# Recognizing a helical surface on a TetR family regulator

A protein surface that mixes hydrocarbon with charge poses a double problem: a partner must cover the nonpolar side chains while replacing the hydrogen bonds that polar groups lose when water leaves. A largely helical site on a putative TetR family transcriptional regulator from Actinomycetes set this problem for a 63-residue minibinder. All structures and binding effects described here came from computational prediction, not laboratory measurement.

Target sequence: MRSDGERSRNAILDVAADLATVEGLGGLSLARIAGVTGMSKSGVFGLFGSKEDLQLAVVDRARETFIEEVVVPALTAPPGRDRLLALCSGYLDHVARRVFTGGCFFASVASEVSTRPGPVRDRIADEQVAWVSLLADNARHAVEAGELPGDVDPDQLVCELSTMLTGADIAFLLRDDPAVLDGVRAAIEARLA

Starting binder: GIEALRAEVERLQRAAIPEMGRRAGSAKNRVRPEILKHLYATLEELSEVELKYLRAYVIMIMR

Backbone model:
Amino acid sequence: MRSDGERSRNAILDVAADLATVEGLGGLSLARIAGVTGMSKSGVFGLFGSKEDLQLAVVDRARETFIEEVVVPALTAPPGRDRLLALCSGYLDHVARRVFTGGCFFASVASEVSTRPGPVRDRIADEQVAWVSLLADNARHAVEAGELPGDVDPDQLVCELSTMLTGADIAFLLRDDPAVLDGVRAAIEARLA
Amino acid sequence: GIEALRAEVERLQRAAIPEMGRRAGSAKNRVRPEILKHLYATLEELSEVELKYLRAYVIMIMR
């Protein structure tokens, strides 16, 4: 059972995660968070301790949101092709719903953090590895079960799918047009048919 | 391992049953009993990375 203090912390982190997709993770300040949440600066500092700890908490919170919205629902589909499609479709729905203003949290902050060694970059990179592994496990299952042709390379298929998903995220940000997401969804469905 | 996760999923499923007959106090903590029931039944079919995701989810909703 979550405490009221933890619900308040999560509400702050949801605001901060959204702000990071627009302004960058490194640009978050205690004053900025306090201003947008209505908390005192000392209150924000008391919850998180440091800028780096705030950034790590934001990454962890965004990961929790992604797991709840995309990963866990897809686990109810049968393993293999159906689950792979559910993961991809869930990702596109996550983007379409504008859960974060700047699109997928991890895609939004990736270029900013990729060249800055440290625990924040490592946490984001770990999630990318986990996501790719999740897709790959289901692609491999689909090939082994005969749901996809036996000559399909599961790792190359995942490269194709993850590239299409990242492209959809960026294009939707730039165009704000659901037709972009619909087109990518159709392409993924055709690729997995 | 997997038995510890099974026990935690079962505990969460049991906690969600009052929501079907008597709501727990907060909508933010609502547990989807049908999803938990499905995941409990299929735990041994999940890959290691899928179990890691489910474990993270269980920890999240227990907080």
């Amino acid at each position: 059972m979550r405490s009221d203090g933890e619900r308040s912390r999560n509400a702050i982190l949801d605001v901060a995660a959204d702000l990071a997709t627009v302004e960058g993770l490194g640009g978050l300040s205690l004053a900025r968070i306090a201003g947008v949440t209505g908390m005192s600066k000392s209150g924000v500092f008391g919850l998180f301790g440091s800028k780096e700890d705030l950034q790590l908490a934001v990454v962890d919170r965004a990961r929790e949101t992604f797991i709840e919205e995309v990963v866990v629902p897809a686990l109810t589909a049968p393993p293999g092709r159906d689950r792979l499609l559910a993961l991809c479709s869930g990702y596109l729905d996550h983007v379409a719903r504008r859960v974060f203003t700047g699109g997928c949290f991890f895609a939004s902050v990736a270029s900013e953090v990729s060249t800055r060694p440290g625990p924040v970059r490592d946490r984001i990179a770990d999630e990318q590895v986990a996501w790719v592994s999740l897709l790959a496990d289901n692609a491999r299952h689909a090939v082994e079960a005969g749901e996809l042709p036996g000559d399909v390379d599961p790792d190359q298929l995942v490269c194709e799918l993850s590239t299409m998903l990242t492209g959809a995220d960026i294009a939707f940000l730039l165009r704000d047009d659901p037709a972009v997401l619909d087109g990518v969804r159709a392409a993924i469905e055709a690729r997995l048919a | 391992g997997i038995e510890a996760l099974r026990a935690e999923v079962e505990r969460l499923q049991r906690a969600a049953i009052p929501e079907m007959g008597r709501r727990a106090g907060s909508a933010k903590n609502r547990v989807r009993p049908e999803i938990l029931k499905h995941l409990y039944a299929t735990l041994e079919e999940l890959s290691e990375v899928e179990l890691k995701y489910l474990r993270a989810y269980v920890i999240m909703i227990m907080r």

Initially, the binder's third helix laid V49, E50, Y53, Y57 and M60 against the target, while its second helix met target L75 and T76. Each variant was built from, and compared with, the best design so far, called the working design.

## The binder's C-terminal end

With S47T, M62W and R63L, binding was expected to decrease. Binder T47 preserved serine's hydrogen bond to target D137, and W62 gave up only a glancing contact with target M1. Leucine could not reproduce binder R63's salt bridge to target E64, a plausible but unisolated cause.

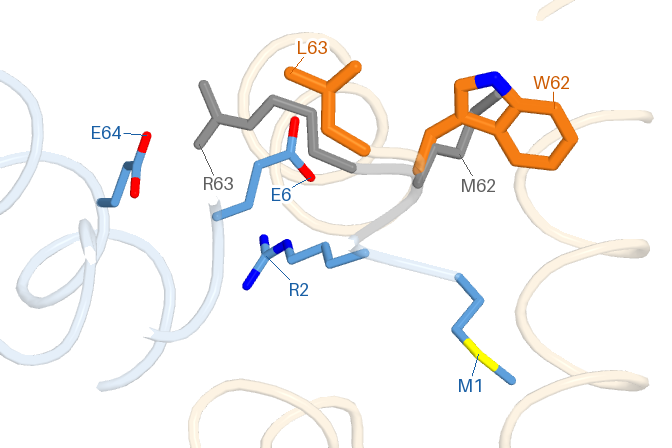
R63L and M62W near target M1, R2, E6 and E64, with old side chains gray, new ones orange and target residues blue. These views use one predicted model apiece and draw its polar contacts as dashes; the text follows the consensus of the predictions, so the two can differ.

For the A15E, E19A and M60V variant, predicted binding improved, and it became the working design. Binder positions 15 and 19, in the first helix, made no lasting target contact. The shorter V60 still touched target E64 but no longer E68, against which binder V31 now rested; binder R30 also reached target E69. The loop may have settled more favorably, although no single edit could be credited.

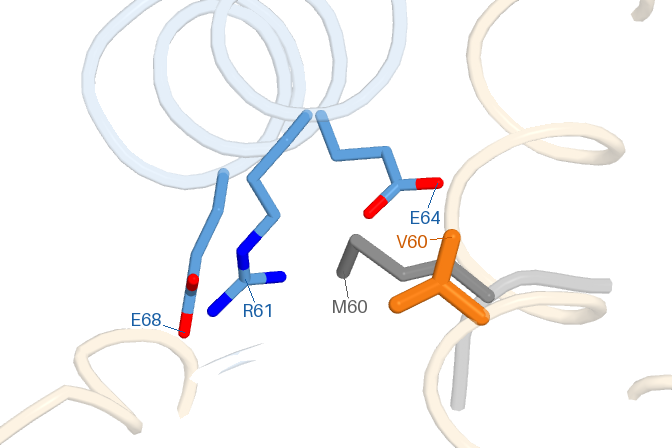
M60V beside target R61, E64 and E68.

## The central helix and the loop at the rim

Carrying V31K, E50W and R63K, the binder was predicted to bind far worse. No reliable bound arrangement emerged. Binder E50 had lain against target L75 and L134, pairing with R83 and hydrogen-bonding to N138; tryptophan offered bulk without that charge. The other edits put a charge where binder V31 had covered target V72 and P73, and shortened the terminal cation.

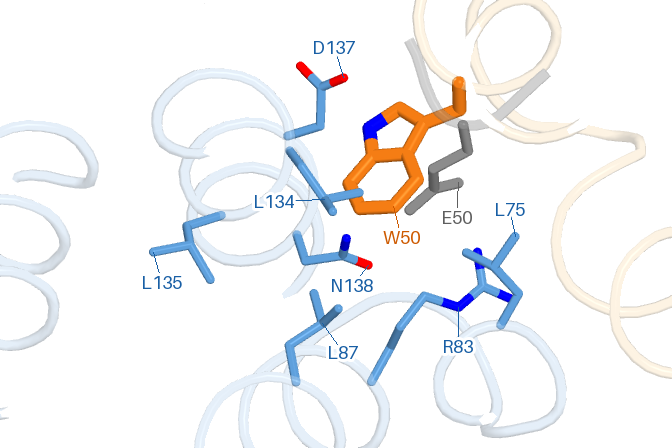
E50W overlaid on the earlier pose, near target L75, R83, L134 and N138.

Once K28R was introduced, binding was expected to weaken. Binder K28, in the loop, had only grazed target E68, whereas arginine touched T65 and formed a salt bridge with D14. Binder R30 meanwhile left target E69, suggesting that the new ion pair came at the expense of the loop's fit.

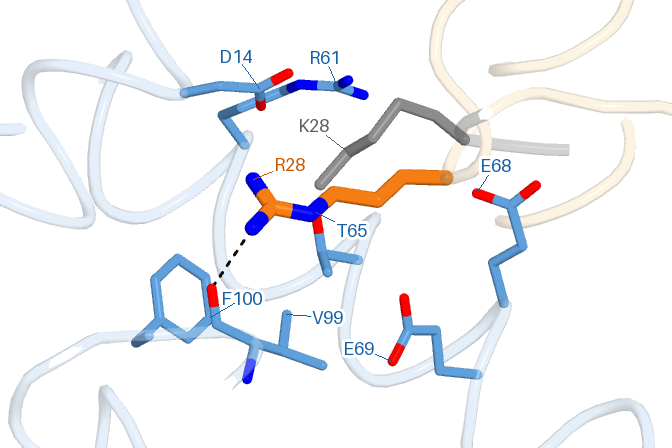
K28R among target D14, T65, E68 and E69.

For E50K, Y53A and R63V, modelled binding deteriorated sharply. The complex had no dependable pose. Lysine reversed the charge facing target R83, and valine removed the cation serving target E6 and E64. Alanine deleted a ring that had contacted target I67, V71, A130 and L134 while hydrogen-bonding to E127 and the W131 backbone. Any of these losses could have contributed.

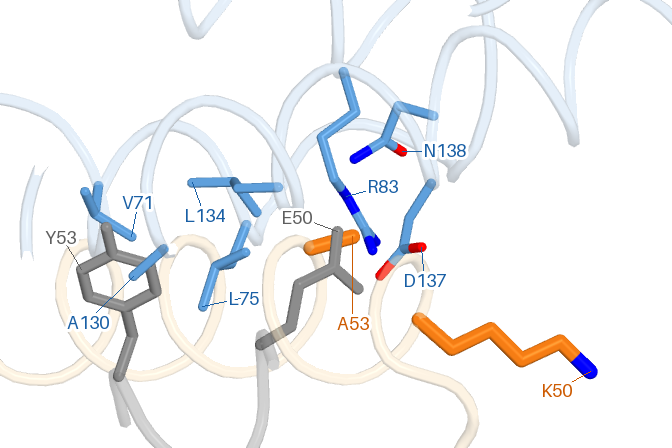
Y53A and E50K overlaid on the earlier pose, near target V71, R83, L134 and N138.

With E45M, A56D and R63T, the binder was predicted to bind much less well. Binder position 45 lost its backbone hydrogen bond to target R83, threonine abandoned the terminal salt bridges, and D56 made no stable contact. The pose shifted, bringing binder E50 near target D137, where like charges probably repelled.

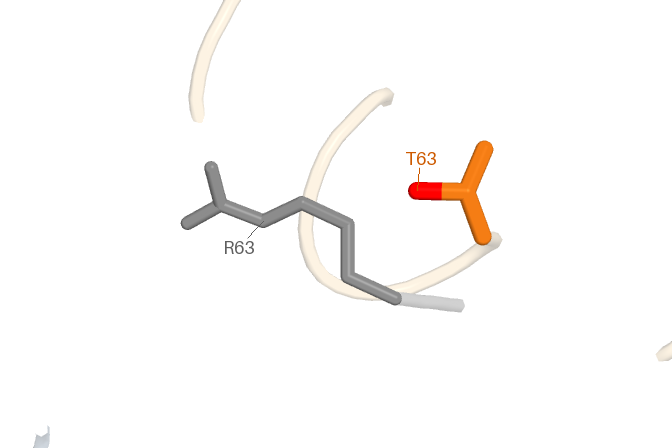
R63T, with the old binder overlaid on the new pose and no target residue close enough to draw.

## The second helix and neighboring contacts

When I35H, H38Q and L39D were combined, binding was expected to decline. All these binder positions had rested on target T76, with H38 also hydrogen-bonding to its backbone and L39 covering target L75. H35 and Q38 disengaged, and D39 scarcely reached the surface. Polar replacements apparently suited this patch poorly.

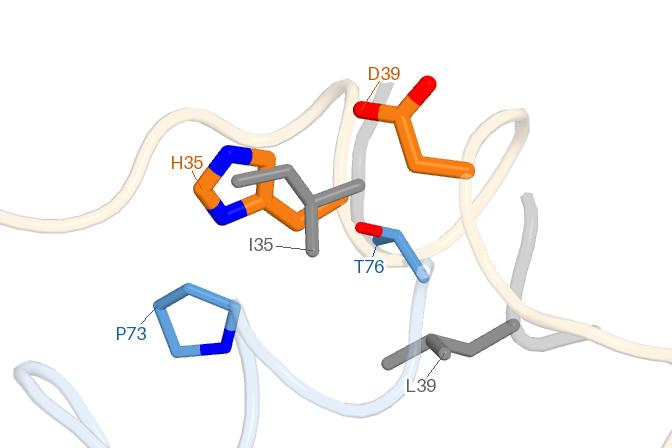
L39D and I35H near target P73 and T76, with the old binder overlaid on the new pose.

For N29L, E50M and Y57F, predicted binding fell steeply. No convincing complex formed in the model. Binder N29 had only brushed target E68, and phenylalanine retained the ring with which binder Y57 met target E68 and V72. Methionine's inability to pair with target R83 was therefore the likeliest explanation, though unproven.

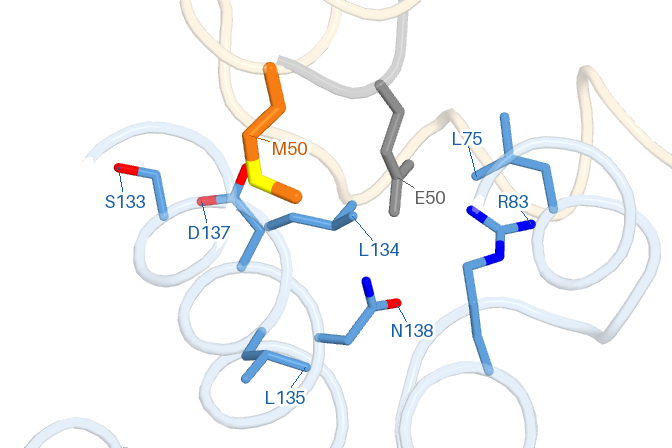
E50M overlaid on the earlier pose, near target L75, R83, L134 and N138.

Bearing N29E, V31A and I35H, the binder was predicted to bind far more weakly. Alanine lost binder V31's contacts with target E68, V72 and P73, while E29 introduced an acid where asparagine had grazed target E68. Binder H35 touched target P73 and T76, but the pose moved and binder L46 left target L75. Reduced nonpolar coverage may have loosened this edge.

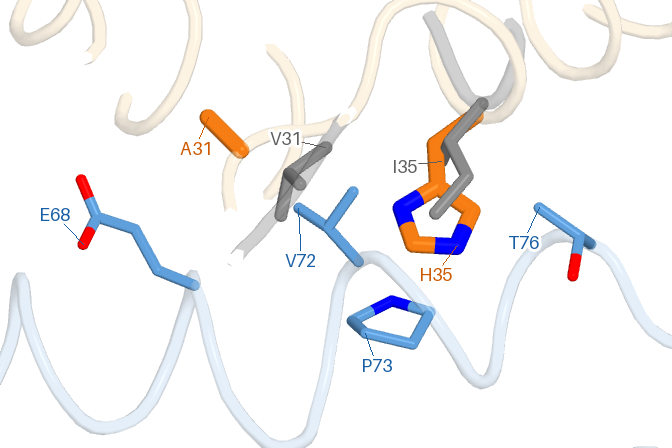
I35H and V31A beside target E68, V72, P73 and T76.

## The face around target L134

With V49Y, E50L and Y53M, a large decrease in binding was expected. The model could not place the binder reliably. Tyrosine added bulk where binder V49 had met target A130, S133 and L134, while leucine and methionine discarded the polar interactions of binder E50 and Y53. Hydrophobicity alone seemed insufficient here.

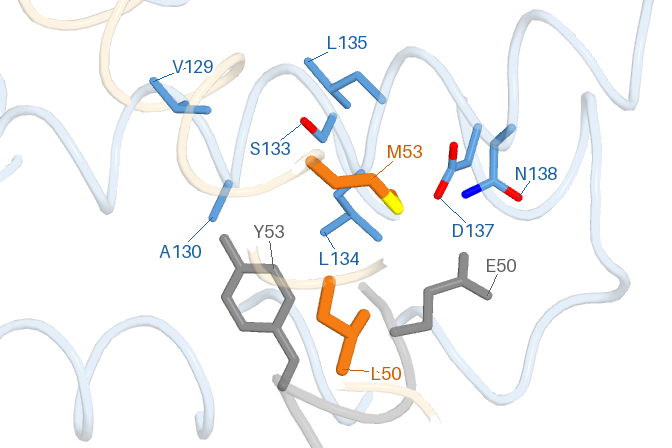
Y53M and E50L overlaid on the earlier pose, near target A130, L134 and N138.

For V31L, Y53H and R63K, predicted binding worsened greatly. The bound position was again uncertain, although binder E50 remained. Leucine and lysine were fairly conservative replacements; the shorter histidine probably could not both span tyrosine's nonpolar site and reach target E127 and W131. The combination left that inference open.

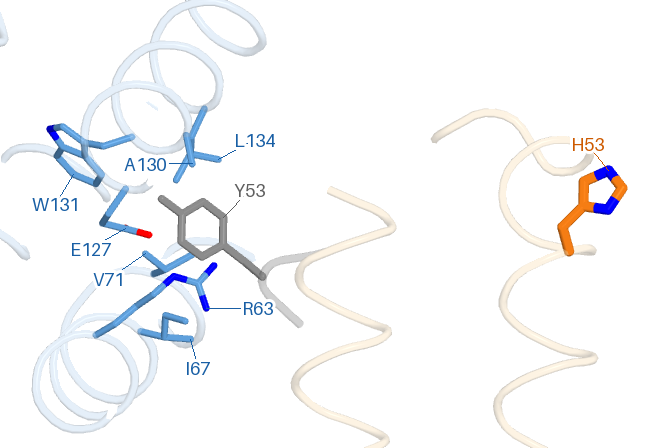
Y53H overlaid on the earlier pose, near target I67, V71, E127, W131 and L134.

## The periphery and the first helix

Carrying H38F alone, the binder was predicted to bind far worse. Phenylalanine still lay against target T76 but could not hydrogen-bond to its backbone, and binder R30 and V31 lost contacts with target E69 and E68, respectively. The missing bond probably mattered, but the earlier H38Q-containing variant had also lacked it and suffered less, so the larger ring may have added to the cost.

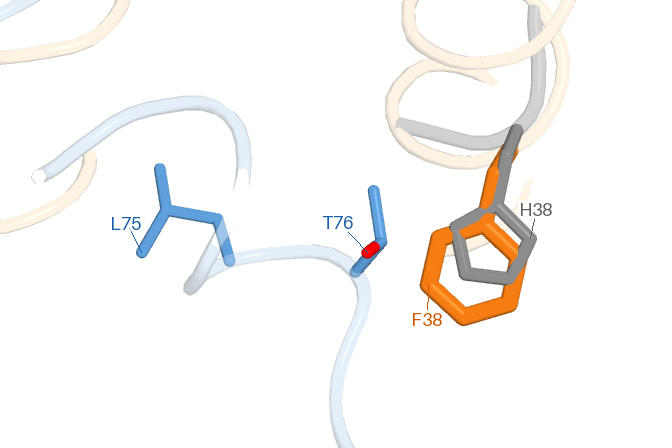
H38F beside target L75 and T76.

Once Q13L was made, binding was expected to increase, and this variant became the working design. Neither side chain at this first-helix binder position consistently touched the target. Binder R30 moved away from the like-charged target R97, but that had also happened in poorer variants, and binder V49 lost target A130. Leucine might have stabilized the helix; the contacts did not explain the gain.

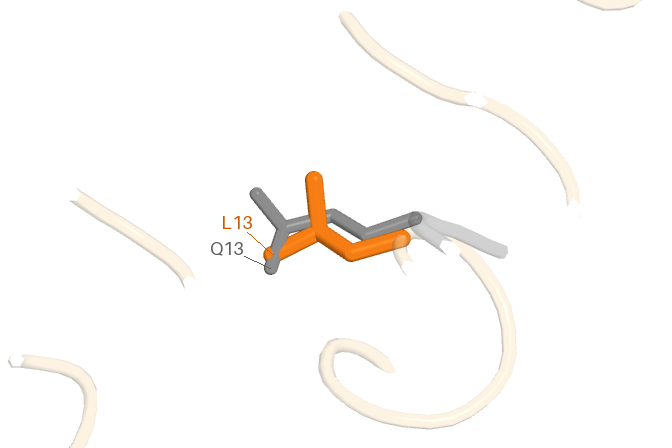
Q13L, with no target residue close enough to draw.

## Along the third helix

For E45R, L54G and R63E, modelled binding dropped heavily. No trustworthy pose remained. Arginine put a positive charge where binder E45 had adjoined target R83, and glutamate did the converse beside target E6 and E64. Binder L54 had only skimmed target V72 and L75, but glycine could have weakened its helix.

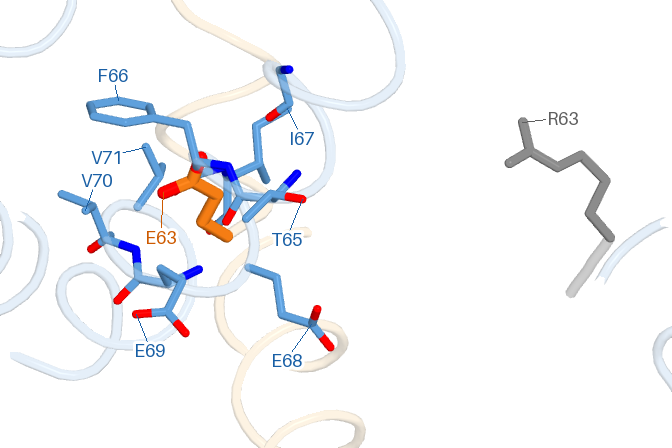
R63E overlaid on the earlier pose, near target R63, I67, E68 and E69.

With V49I, the binder was predicted to bind about as well as the working design, which was retained. Isoleucine kept valine's contacts with target S133 and L134 and regained A130. The site apparently accommodated an extra carbon without rewarding it.

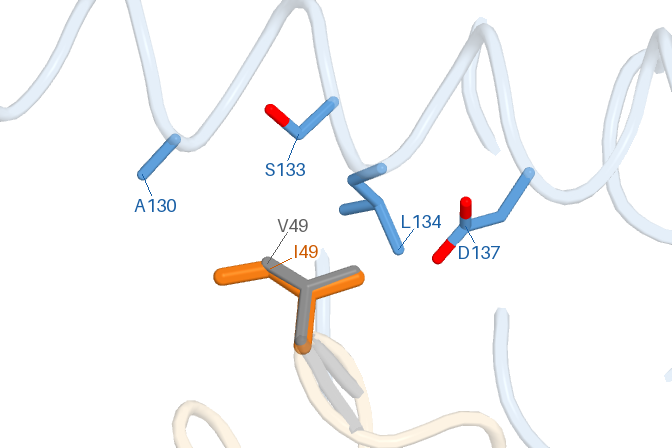
V49I beside target A130, S133, L134 and D137.

When R30Q, L46M and E50Q were combined, binding was expected to decrease greatly. The model found no secure placement. Binder R30 had contacted target E68, and binder L46 had covered target L75. Glutamine at binder position 50 kept glutamate's shape and some hydrogen-bonding capacity but lacked its charge, again implicating the salt bridge to target R83 without isolating it.

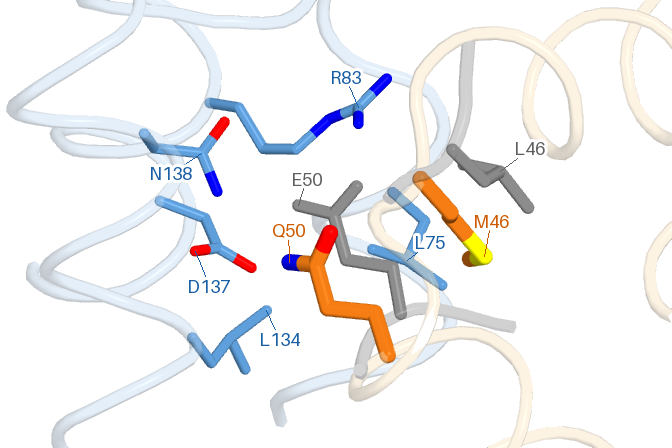
E50Q and L46M overlaid on the earlier pose, near target L75, R83, L134 and N138.

## What the site asked of a binder

The best design carried Q13L, A15E, E19A and M60V. Its interface was modelled with confidence, and its predicted binding far exceeded the start's.

Final binder: GIEALRAEVERLLREAIPAMGRRAGSAKNRVRPEILKHLYATLEELSEVELKYLRAYVIVIMR

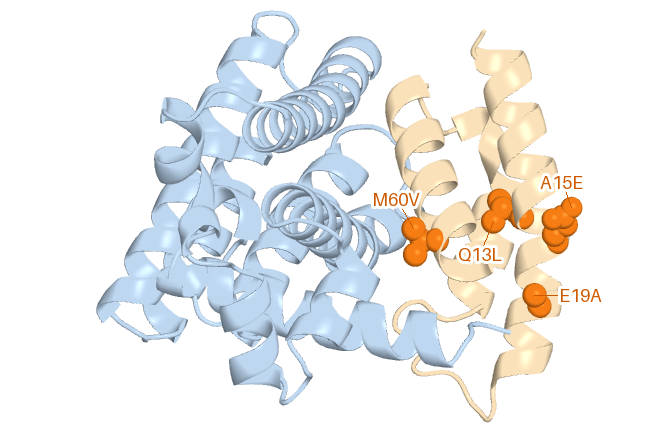
The final complex, with the target pale blue, the binder pale orange and side chains differing from the start as orange spheres.

The predictions favored glutamate at binder position 50, facing target R83 and N138, and tyrosine at 53, combining nonpolar coverage with hydrogen bonds to target E127 and W131. Every variant replacing either lost its reliable pose, although each carried other edits. Similarly combined edits supported arginine at binder position 63, beside target E6 and E64.

Around this center, the models favored binder H38 at the target T76 backbone, aliphatic side chains at binder positions 31, 35 and 39, and valine or isoleucine at 49. Binder Y57 and V60 completed the contact along the third helix, and leucine at 13 helped from outside the interface. The predictions argued against reversing paired charges, exchanging hydrogen-bonding groups for hydrocarbon, making the target L75 and T76 contacts polar, or assuming that another contact would bring stronger binding.